The target is a HicB family antitoxin of a type II toxin-antitoxin system from a Rubrobacteraceae bacterium, possibly a single domain of the protein. The site spans its strands and neighbouring helices and mixes acidic side chains with nonpolar patches.

Target sequence: MANYKYRVEIAYSEQDEGYIARVPELGCSAWGESVEEAAREVQDSIEAHLQALRKLGRPIPDPHVVTSA

The binder is an antibody Fv, with residues numbered sequentially along each chain.

Starting sequences: VH: QVQLVQSGAEVKKPGASVKVSCRASGYFIILDYVHWVRQAPGQGLEWMGWSYPPSGRTNYTQKFQGRVTLTTDTSINTAYMELSRLRPDDTAVYYCARLQPRGFGSYWLDPWGQGTLVTVSS VL: QSVLTQPPSASGSPGQSVTISCTGTSNNNIGDKYVSWYQHHPGKAPKLMIYENSKRASGVPDRFSGSKSGNTASLTVSGLQAEDEADYYCNSYGAKRRLVFGGGTKLTVL

Folding the sequences together gives this model.
């Protein structure tokens, strides 16, 4: 199972009447009716973007992980 | 160049089904939403629904719920719209279009396919 | 029935300006939503002209401009040219995550 370390930002969108999950390092996003659905949908978007980068021979962005003080 | 190229015109009898293809070039169809819009003769543009290729998830208007099926074959970079139980008033040009969901409120369709005329007549 | 209201037609002479309106309906207010505009020549794919109320799509001449005030969006075409003769559709978000279109405006260049 792929366990991506990219940042996922989730917020409610009044215009979409649902939640948008965004991944800044990859520039992708997904929509869902709930936080859980948006998070699941964006995992599929991450996988799709990584497959596209590999197919193009492009570098995979490093995730910016959070470390404890 | 990003393009969507659709299958050719179809003539169908009432009660039949039609399946329109929409092939992407210049990008991978798995990356973005695919929307479907139709235009009946003398009418404006009517939104039918979207599919999200990474998950296969779909969203349809109530009018088409139960009659439309949106699918994607990512191995050949192609989306499909199937409309069943055709009626004469389904005669229209059917368009596919890409939506890139970049942040909040990013709902515009670019590019569109060239359209597929489906004629339903006895 | 269209969900956004547009005049069915508009016209102007070459070199003049024409403004096409797009007004939200009772269940589809656009005051707090983004509006896009599409140009449609018969037999061709619709083409994105304006997105996010006022931003021009790539390759669209600066004589096309968009704006929104309250529940009404406007597309203005200045310096009219013969190739601008087309149908124009506004588009926004509907209730329950639908995209909604205006009824379309046939622009005639006299």
């Amino acid at each position: 199972m792929a366990n991506y370390k990219y940042r996922v930002e989730i917020a409610y969108s009044e215009q979409d009447e649902g939640y948008i999950a965004r991944v800044p390092e990859l520039g992708c996003s997904a929509w869902g009716e709930s936080v859980e659905e948006a998070a699941r949908e964006v995992q599929d978007s991450i996988e799709a973007h990584l497959q596209a980068l590999r197919k193009l021979g492009r570098p995979i962005p490093d995730p910016h992980v959070v470390t404890s003080a | 160049q990003v393009q969507l190229v659709q299958s050719g015109a179809e003539v169908k009898k009432p009660g039949a089904s039609v399946k329109v293809s929409c092939r992407a070039s210049g990008y991978f169809i798995i990356l973005d939403y695919v929307h479907w819009v139709r235009q009946a003769p003398g009418q404006g543009l009517e939104w039918m629904g979207w599919s999200y290729p990474p998950s296969g998830r779909t969203n349809y208007t109530q009018k088409f719920q139960g009659r439309v099926t949106l699918t994607t074959d990512t191995s050949i970079n192609t989306a499909y719209m199937e409309l069943s139980r055709l009626r004469p008033d389904d005669t229209a040009v059917y368009y596919c279009a890409r939506l890139q969901p970049r942040g909040f409120g990013s709902y515009w369709l670019d590019p569109w396919g060239q359209g597929t005329l489906v004629t339903v007549s006895s | 029935q269209s969900v956004l209201t547009q005049p069915p037609s508009a016209s102007g002479s070459p070199g003049q300006s024409v403004t096409i309106s797009c007004t939200g309906t009772s269940n589809n207010n656009i005051g707090d939503k983004y509006v896009s505009w599409y140009q449609h020549h018969p037999g061709k794919a619709p083409k994105l002209m304006i997105y996010e109320n006022s931003k021009r799509a790539s390759g669209v001449p600066d004589r096309f401009s968009g704006s929104k005030s309250g529940n009404t969006a406007s597309l203005t075409v200045s310096g009219l040219q013969a190739e601008d003769e087309a149908d124009y559709y506004c588009n926004s978000y509907g209730a329950k995550r639908r995209l909604v279109f205006g009824g379309g405006t046939k622009l005639t260049v006299l």

None of these binders has been made or assayed, and all structures and binding outcomes are computed. Each design is built on, and compared with, the best one so far, called the working design.

The first design has lysine in place of heavy-chain Tyr52, and predicted binding moves upward. In CDR-H2, lysine keeps the tyrosine's contact with target Ala30 and its hydrogen bond to Ser45 but no longer lies against Glu41. CDR-H1 also resettles: heavy-chain Phe28 trades target Lys55 for His49 and Leu53, while heavy-chain Leu31 leaves target Ala48 and Ala52. The benefit may therefore be indirect. The swap is carried forward.

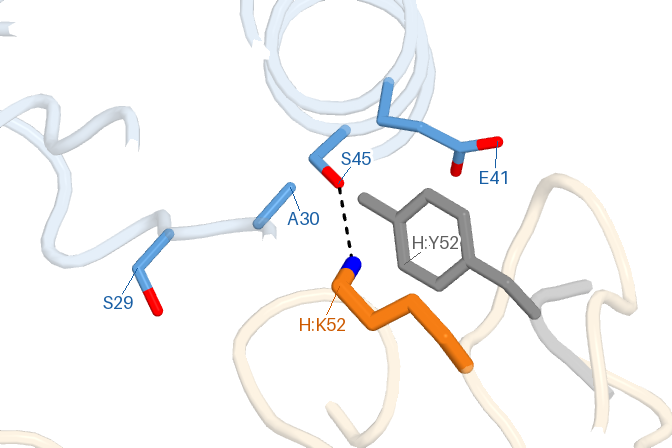
Lysine in place of heavy-chain Tyr52, with the old side chain gray, the new one orange and target Ser29, Ala30, Glu41 and Ser45 blue. In every panel, a dashed line is a polar contact in that particular model; the discussion ignores those that don't recur across predictions.

The binder is next given asparagine in place of light-chain Asp32. What follows is a large impairment of predicted binding. This CDR-L1 aspartate only grazes target Gln15, and the variant cannot be placed reliably on the target. The swap removes a charge while keeping the shape, but so faint a contact does not explain the loss.

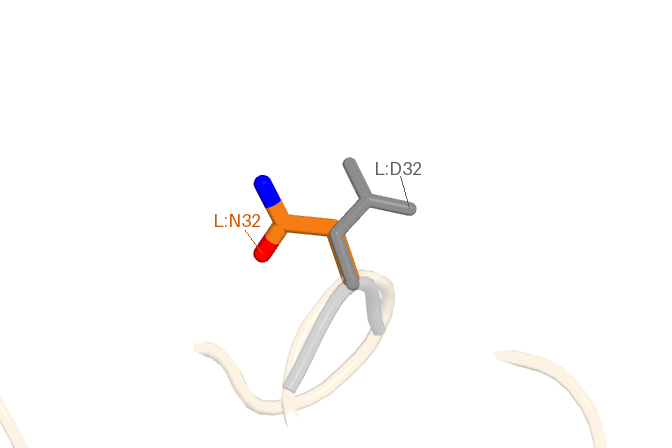
Asparagine in place of light-chain Asp32, laid onto the earlier pose, with no target residue near enough to draw.

Introducing valine in place of heavy-chain Phe104 and phenylalanine in place of light-chain Tyr34 lowers the computed affinity. In CDR-H3, Phe104 covers target Glu9, Ile10, Ala11, Ile20 and Arg22, whereas Tyr34 merely brushes target Gln15. The variant has no dependable docked structure. Valine is plausibly too small to cover that strand surface, although the effects of the two swaps cannot be separated.

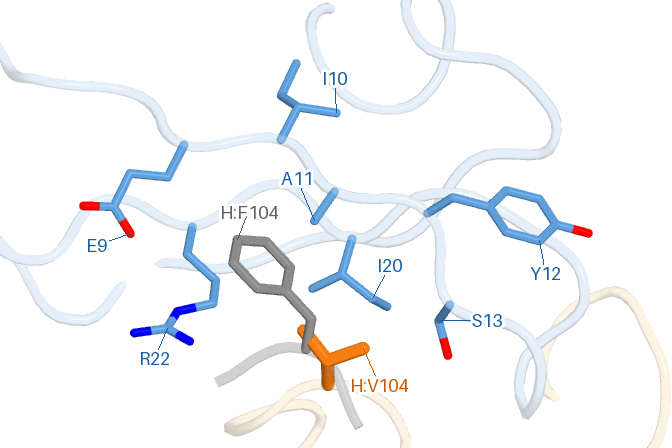
Valine in place of heavy-chain Phe104, beside target Glu9 through Ser13, Ile20 and Arg22.

A design with arginine in place of light-chain Lys33 and glycine in place of light-chain Lys96 is predicted to underperform the working design by a wide margin. Lys33 hardly meets target Gln15. Lys96, in CDR-L3, pairs its backbone with that of target Asp16, rests on Trp31 and forms a salt bridge with Glu33. The variant's placement is uncertain, but glycine can supply neither side-chain contact and may loosen the loop, making it the likelier cause.

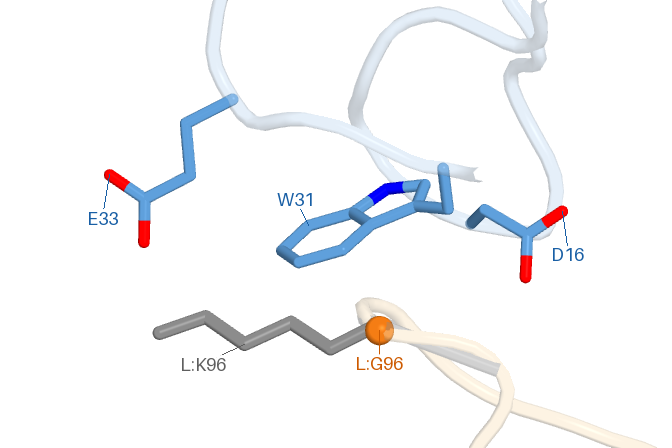
Glycine in place of light-chain Lys96, laid onto the earlier pose near target Asp16, Trp31 and Glu33.

With lysine in place of light-chain Arg97, the modelled grip on the target is far looser than before. This CDR-L3 arginine makes a salt bridge and a backbone hydrogen bond with target Asp16 and lies against Trp31. No trustworthy arrangement emerges for the variant. Since lysine preserves the charge, the position probably depends on arginine's flat guanidinium group, which suits both aromatic packing and hydrogen bonding.

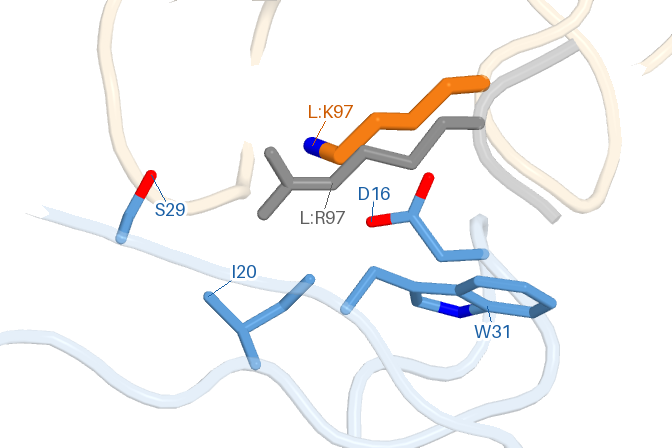
Lysine in place of light-chain Arg97, with target Asp16, Ile20, Ser29 and Trp31.

With histidine in place of heavy-chain Arg102 and aspartate in place of heavy-chain Gly105, the predicted association is much stronger than in the working design. Both lie in CDR-H3, and position 102 makes no lasting target contact before or after. Where glycine only skimmed target Gln15, aspartate makes a backbone hydrogen bond to it and a hydrogen bond to Ser13. Heavy-chain Gly103 also gains a backbone hydrogen bond to target Arg22. These bonds suggest a better seated loop, though neither swap can be credited alone. Both are carried forward.

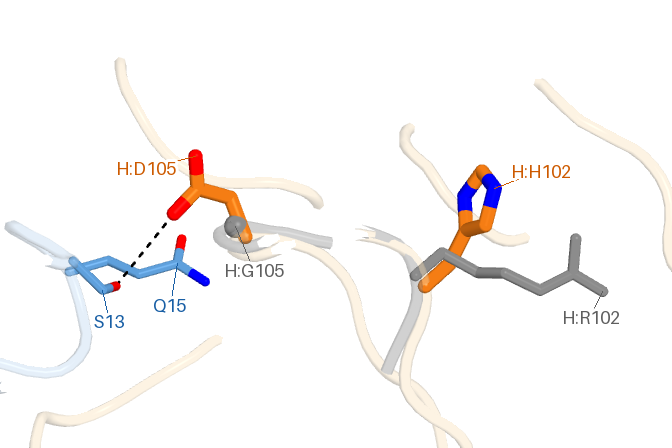
Aspartate in place of heavy-chain Gly105 and histidine in place of heavy-chain Arg102, with target Ser13 and Gln15.

For leucine in place of heavy-chain Pro54 together with arginine in place of heavy-chain Asp105, predicted binding moves sharply downward. The binder shifts on the target, and the CDR-H2 leucine meets target Glu47 instead of Ser45. Arginine gives up the bonds to target Ser13 and Gln15 for contacts with Asp16 and Trp31 and a salt bridge with Glu17. New charge pairing evidently does not offset the disturbance, which either swap could cause.

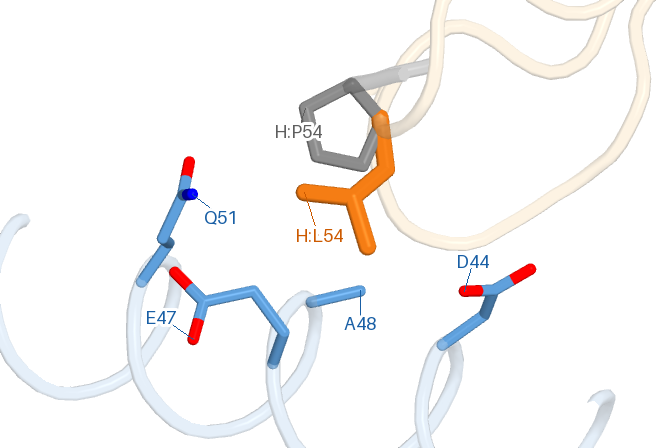
Leucine in place of heavy-chain Pro54, with the old binder laid onto the new pose near target Asp44, Glu47, Ala48 and Gln51.

The binder then receives tyrosine in place of heavy-chain Gly103, with essentially no net effect on predicted binding. The backbone hydrogen bond to target Arg22 survives, and the tyrosine adds packing against Arg22, Val23, Gly27 and Cys28. However, the binder moves, and heavy-chain Tyr33 loses target Ala30. Gains and losses appear to cancel, and glycine stays.

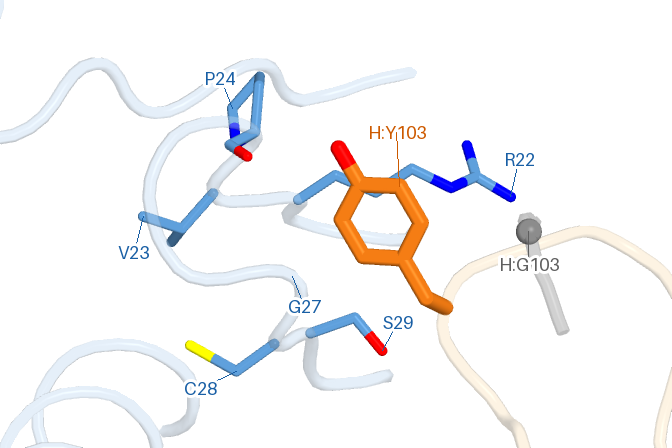
Tyrosine in place of heavy-chain Gly103, with the old binder laid onto the new pose near target Arg22, Val23, Gly27 and Cys28.

Introducing glutamate in place of heavy-chain Phe104 and leucine in place of light-chain Lys96 greatly lowers the expected affinity. The variant finds no convincing position, so only the old contacts offer clues. Glutamate would put a charge against the nonpolar target Ala11 and Ile20, close to the like-charged Glu9, while leucine cannot keep the salt bridge with target Glu33. Either or both may be responsible.

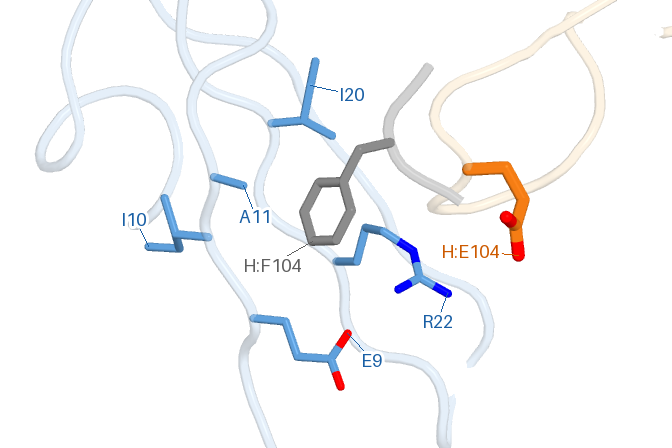
Glutamate in place of heavy-chain Phe104, laid onto the earlier pose near target Glu9, Ile10, Ala11, Ile20 and Arg22.

A design with phenylalanine in place of heavy-chain Lys52 is predicted to outperform the working design. The ring keeps target Ala30 and restores packing against Glu41, while heavy-chain Leu31 regains target Ala48 and Ala52. The hydrogen bond to target Ser45 disappears, as does that between heavy-chain Asp105 and target Ser13. A close fit here seems to be worth more than those polar links. The swap is carried forward.

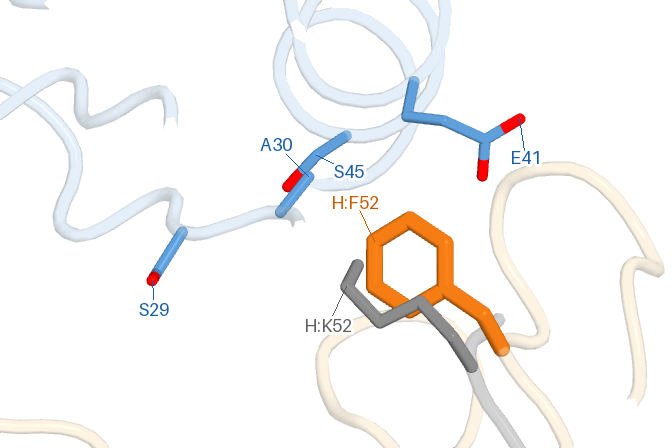
Phenylalanine in place of heavy-chain Lys52, with target Ser29, Ala30, Glu41 and Ser45.

With glutamate in place of heavy-chain Phe28 and tyrosine in place of heavy-chain Arg57, the computed grip is looser than before. Glutamate gains a salt bridge with target Lys55 but loses the ring's contact with Leu56. In CDR-H2, tyrosine touches target Trp31 and hydrogen-bonds to Glu37, yet forfeits arginine's salt bridges with Glu37 and Glu41. The lost nonpolar cover and the lost charge pairing could each contribute.

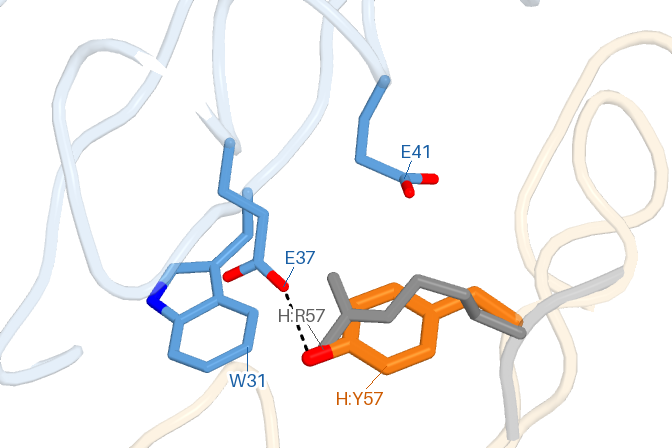
Tyrosine in place of heavy-chain Arg57, with target Trp31, Glu37 and Glu41.

With phenylalanine in place of heavy-chain Asp105 and arginine in place of light-chain Lys96, the modelled association is about as strong as in the working design. Phenylalanine retains the backbone hydrogen bond to target Gln15 and leans on Ser13. Arginine reproduces lysine's interactions with target Asp16, Trp31 and Glu33. This suggests that heavy-chain position 105 need not be acidic, provided the backbone bond persists. Neither swap is kept.

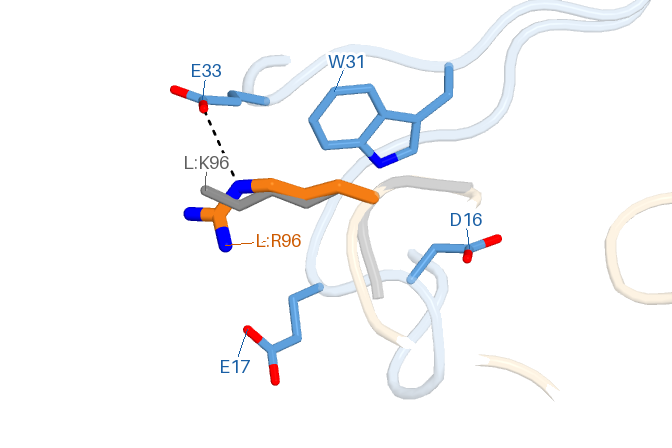
Arginine in place of light-chain Lys96, with target Asp16, Glu17, Trp31 and Glu33.

For methionine in place of heavy-chain Tyr33 and valine in place of light-chain Lys96, the direction of predicted binding is downward. The CDR-H1 tyrosine sits against target Ala30 and hydrogen-bonds to the backbone of Trp31, whereas methionine makes no persistent contact. Valine keeps target Asp16 and Trp31 but cannot pair with Glu33. Each swap removes a polar interaction, so both may share in the decline.

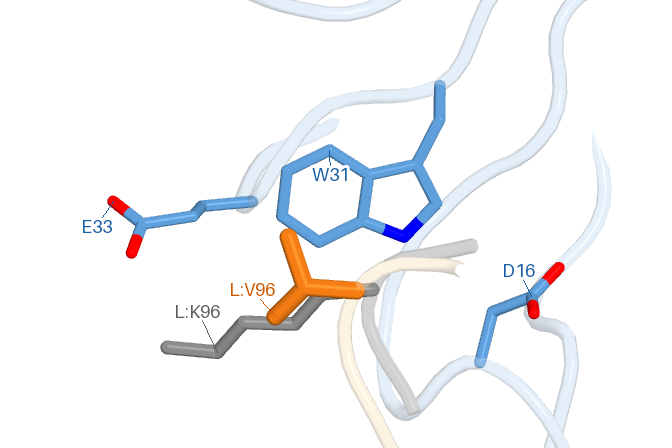
Valine in place of light-chain Lys96, with target Asp16, Trp31 and Glu33.

The binder is changed to carry arginine in place of heavy-chain Tyr33 and lysine in place of heavy-chain Ser55. Severe impairment of computed binding follows. The CDR-H2 serine had hydrogen-bonded to target Glu41 and nestled against Asp44, and the variant's own contacts cannot be assigned with confidence. Positive charges might seem suited to this acidic surface, but long, flexible side chains probably cannot reproduce the close hydrogen bonds of the serine and tyrosine.

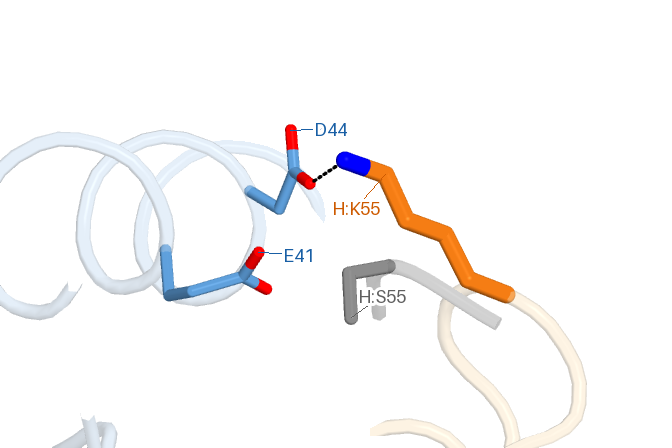
Lysine in place of heavy-chain Ser55, with target Glu41 and Asp44.

Introducing leucine in place of heavy-chain Phe52 lowers predicted affinity steeply. Leucine scarcely reaches target Ala30 and Glu41, on which the ring rested, and heavy-chain Trp50 and Pro101 lose target Trp31 and Ser29, respectively. Hydrophobicity alone thus seems insufficient. Tyrosine, lysine and phenylalanine all extend far enough to meet target Ala30, which points to reach as a requirement.

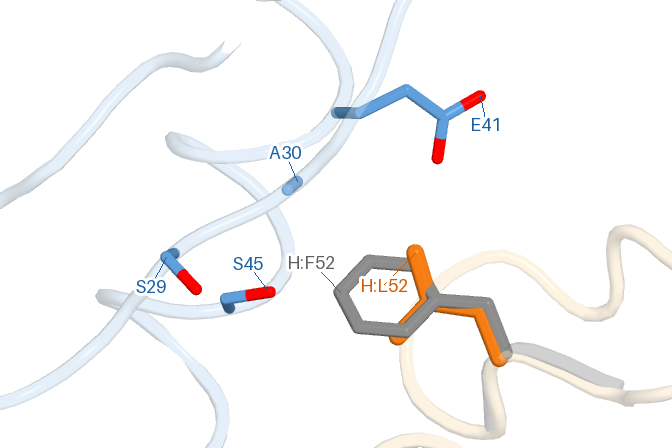
Leucine in place of heavy-chain Phe52, with target Ser29, Ala30, Glu41 and Ser45.

A design with serine in place of heavy-chain Phe52 and leucine in place of heavy-chain Pro54 is predicted to fall far short of the working design. Serine retains only a glancing contact with target Glu41, and leucine keeps target Asp44 and Ser45 but loses Ala48. The result fits a need for reach at position 52, although removing the rigid proline may also unsettle CDR-H2.

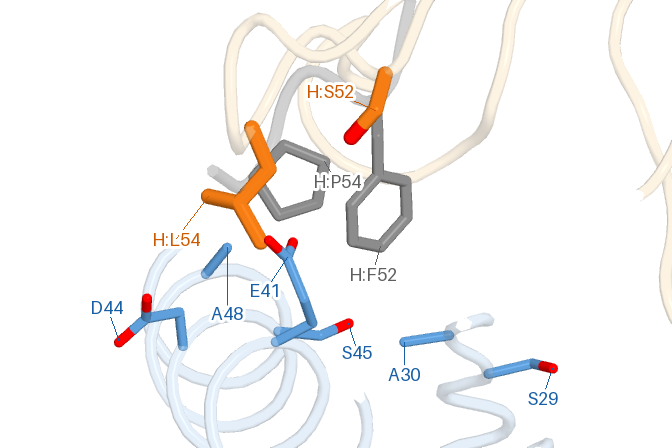
Leucine in place of heavy-chain Pro54 and serine in place of heavy-chain Phe52, with target Ala30, Glu41, Asp44, Ser45 and Ala48.

The best design overall has phenylalanine in place of Tyr52, histidine in place of Arg102 and aspartate in place of Gly105, all in the heavy chain. It is predicted to bind far better than the starting design, and its interface is modelled with confidence.

Final sequences: VH: QVQLVQSGAEVKKPGASVKVSCRASGYFIILDYVHWVRQAPGQGLEWMGWSFPPSGRTNYTQKFQGRVTLTTDTSINTAYMELSRLRPDDTAVYYCARLQPHGFDSYWLDPWGQGTLVTVSS VL: QSVLTQPPSASGSPGQSVTISCTGTSNNNIGDKYVSWYQHHPGKAPKLMIYENSKRASGVPDRFSGSKSGNTASLTVSGLQAEDEADYYCNSYGAKRRLVFGGGTKLTVL

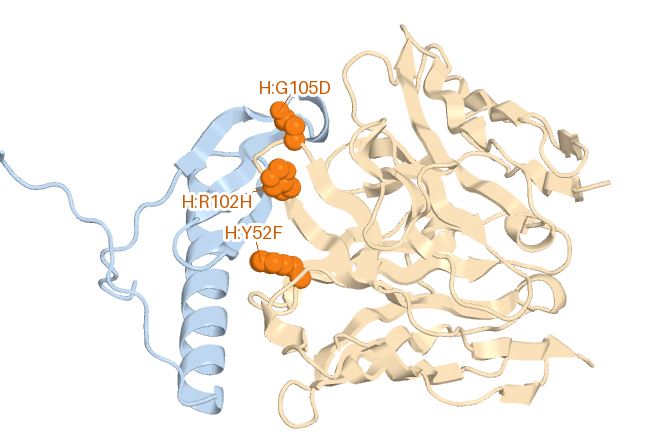
The whole final complex, with the target pale blue, the binder pale orange and the side chains that differ from the start as orange spheres.

Against this target, the predictions favor aromatic packing flanked by well-placed polar contacts. Heavy-chain position 52 does best with phenylalanine reaching target Ala30 and Glu41, heavy-chain Phe104 covers the strands around target Ile20, and heavy-chain Phe28 and Leu31 line the helix near target Ala52. Heavy-chain Tyr33 and Ser55 supply close hydrogen bonds. CDR-H3 makes backbone hydrogen bonds to target Arg22 and Gln15 through positions 103 and 105, where side chains have some latitude. Positive charge appears useful at heavy-chain Arg57, facing target Glu37 and Glu41, and at light-chain position 96, where lysine or arginine meets target Glu33.

The clearest things to avoid, each shown by a single swap, are leucine at heavy-chain position 52, lysine in place of light-chain Arg97 and asparagine in place of light-chain Asp32. Paired swaps argue less directly against shrinking or charging heavy-chain Phe104, replacing heavy-chain Pro54 with leucine, or adding long basic side chains simply because the target is acidic.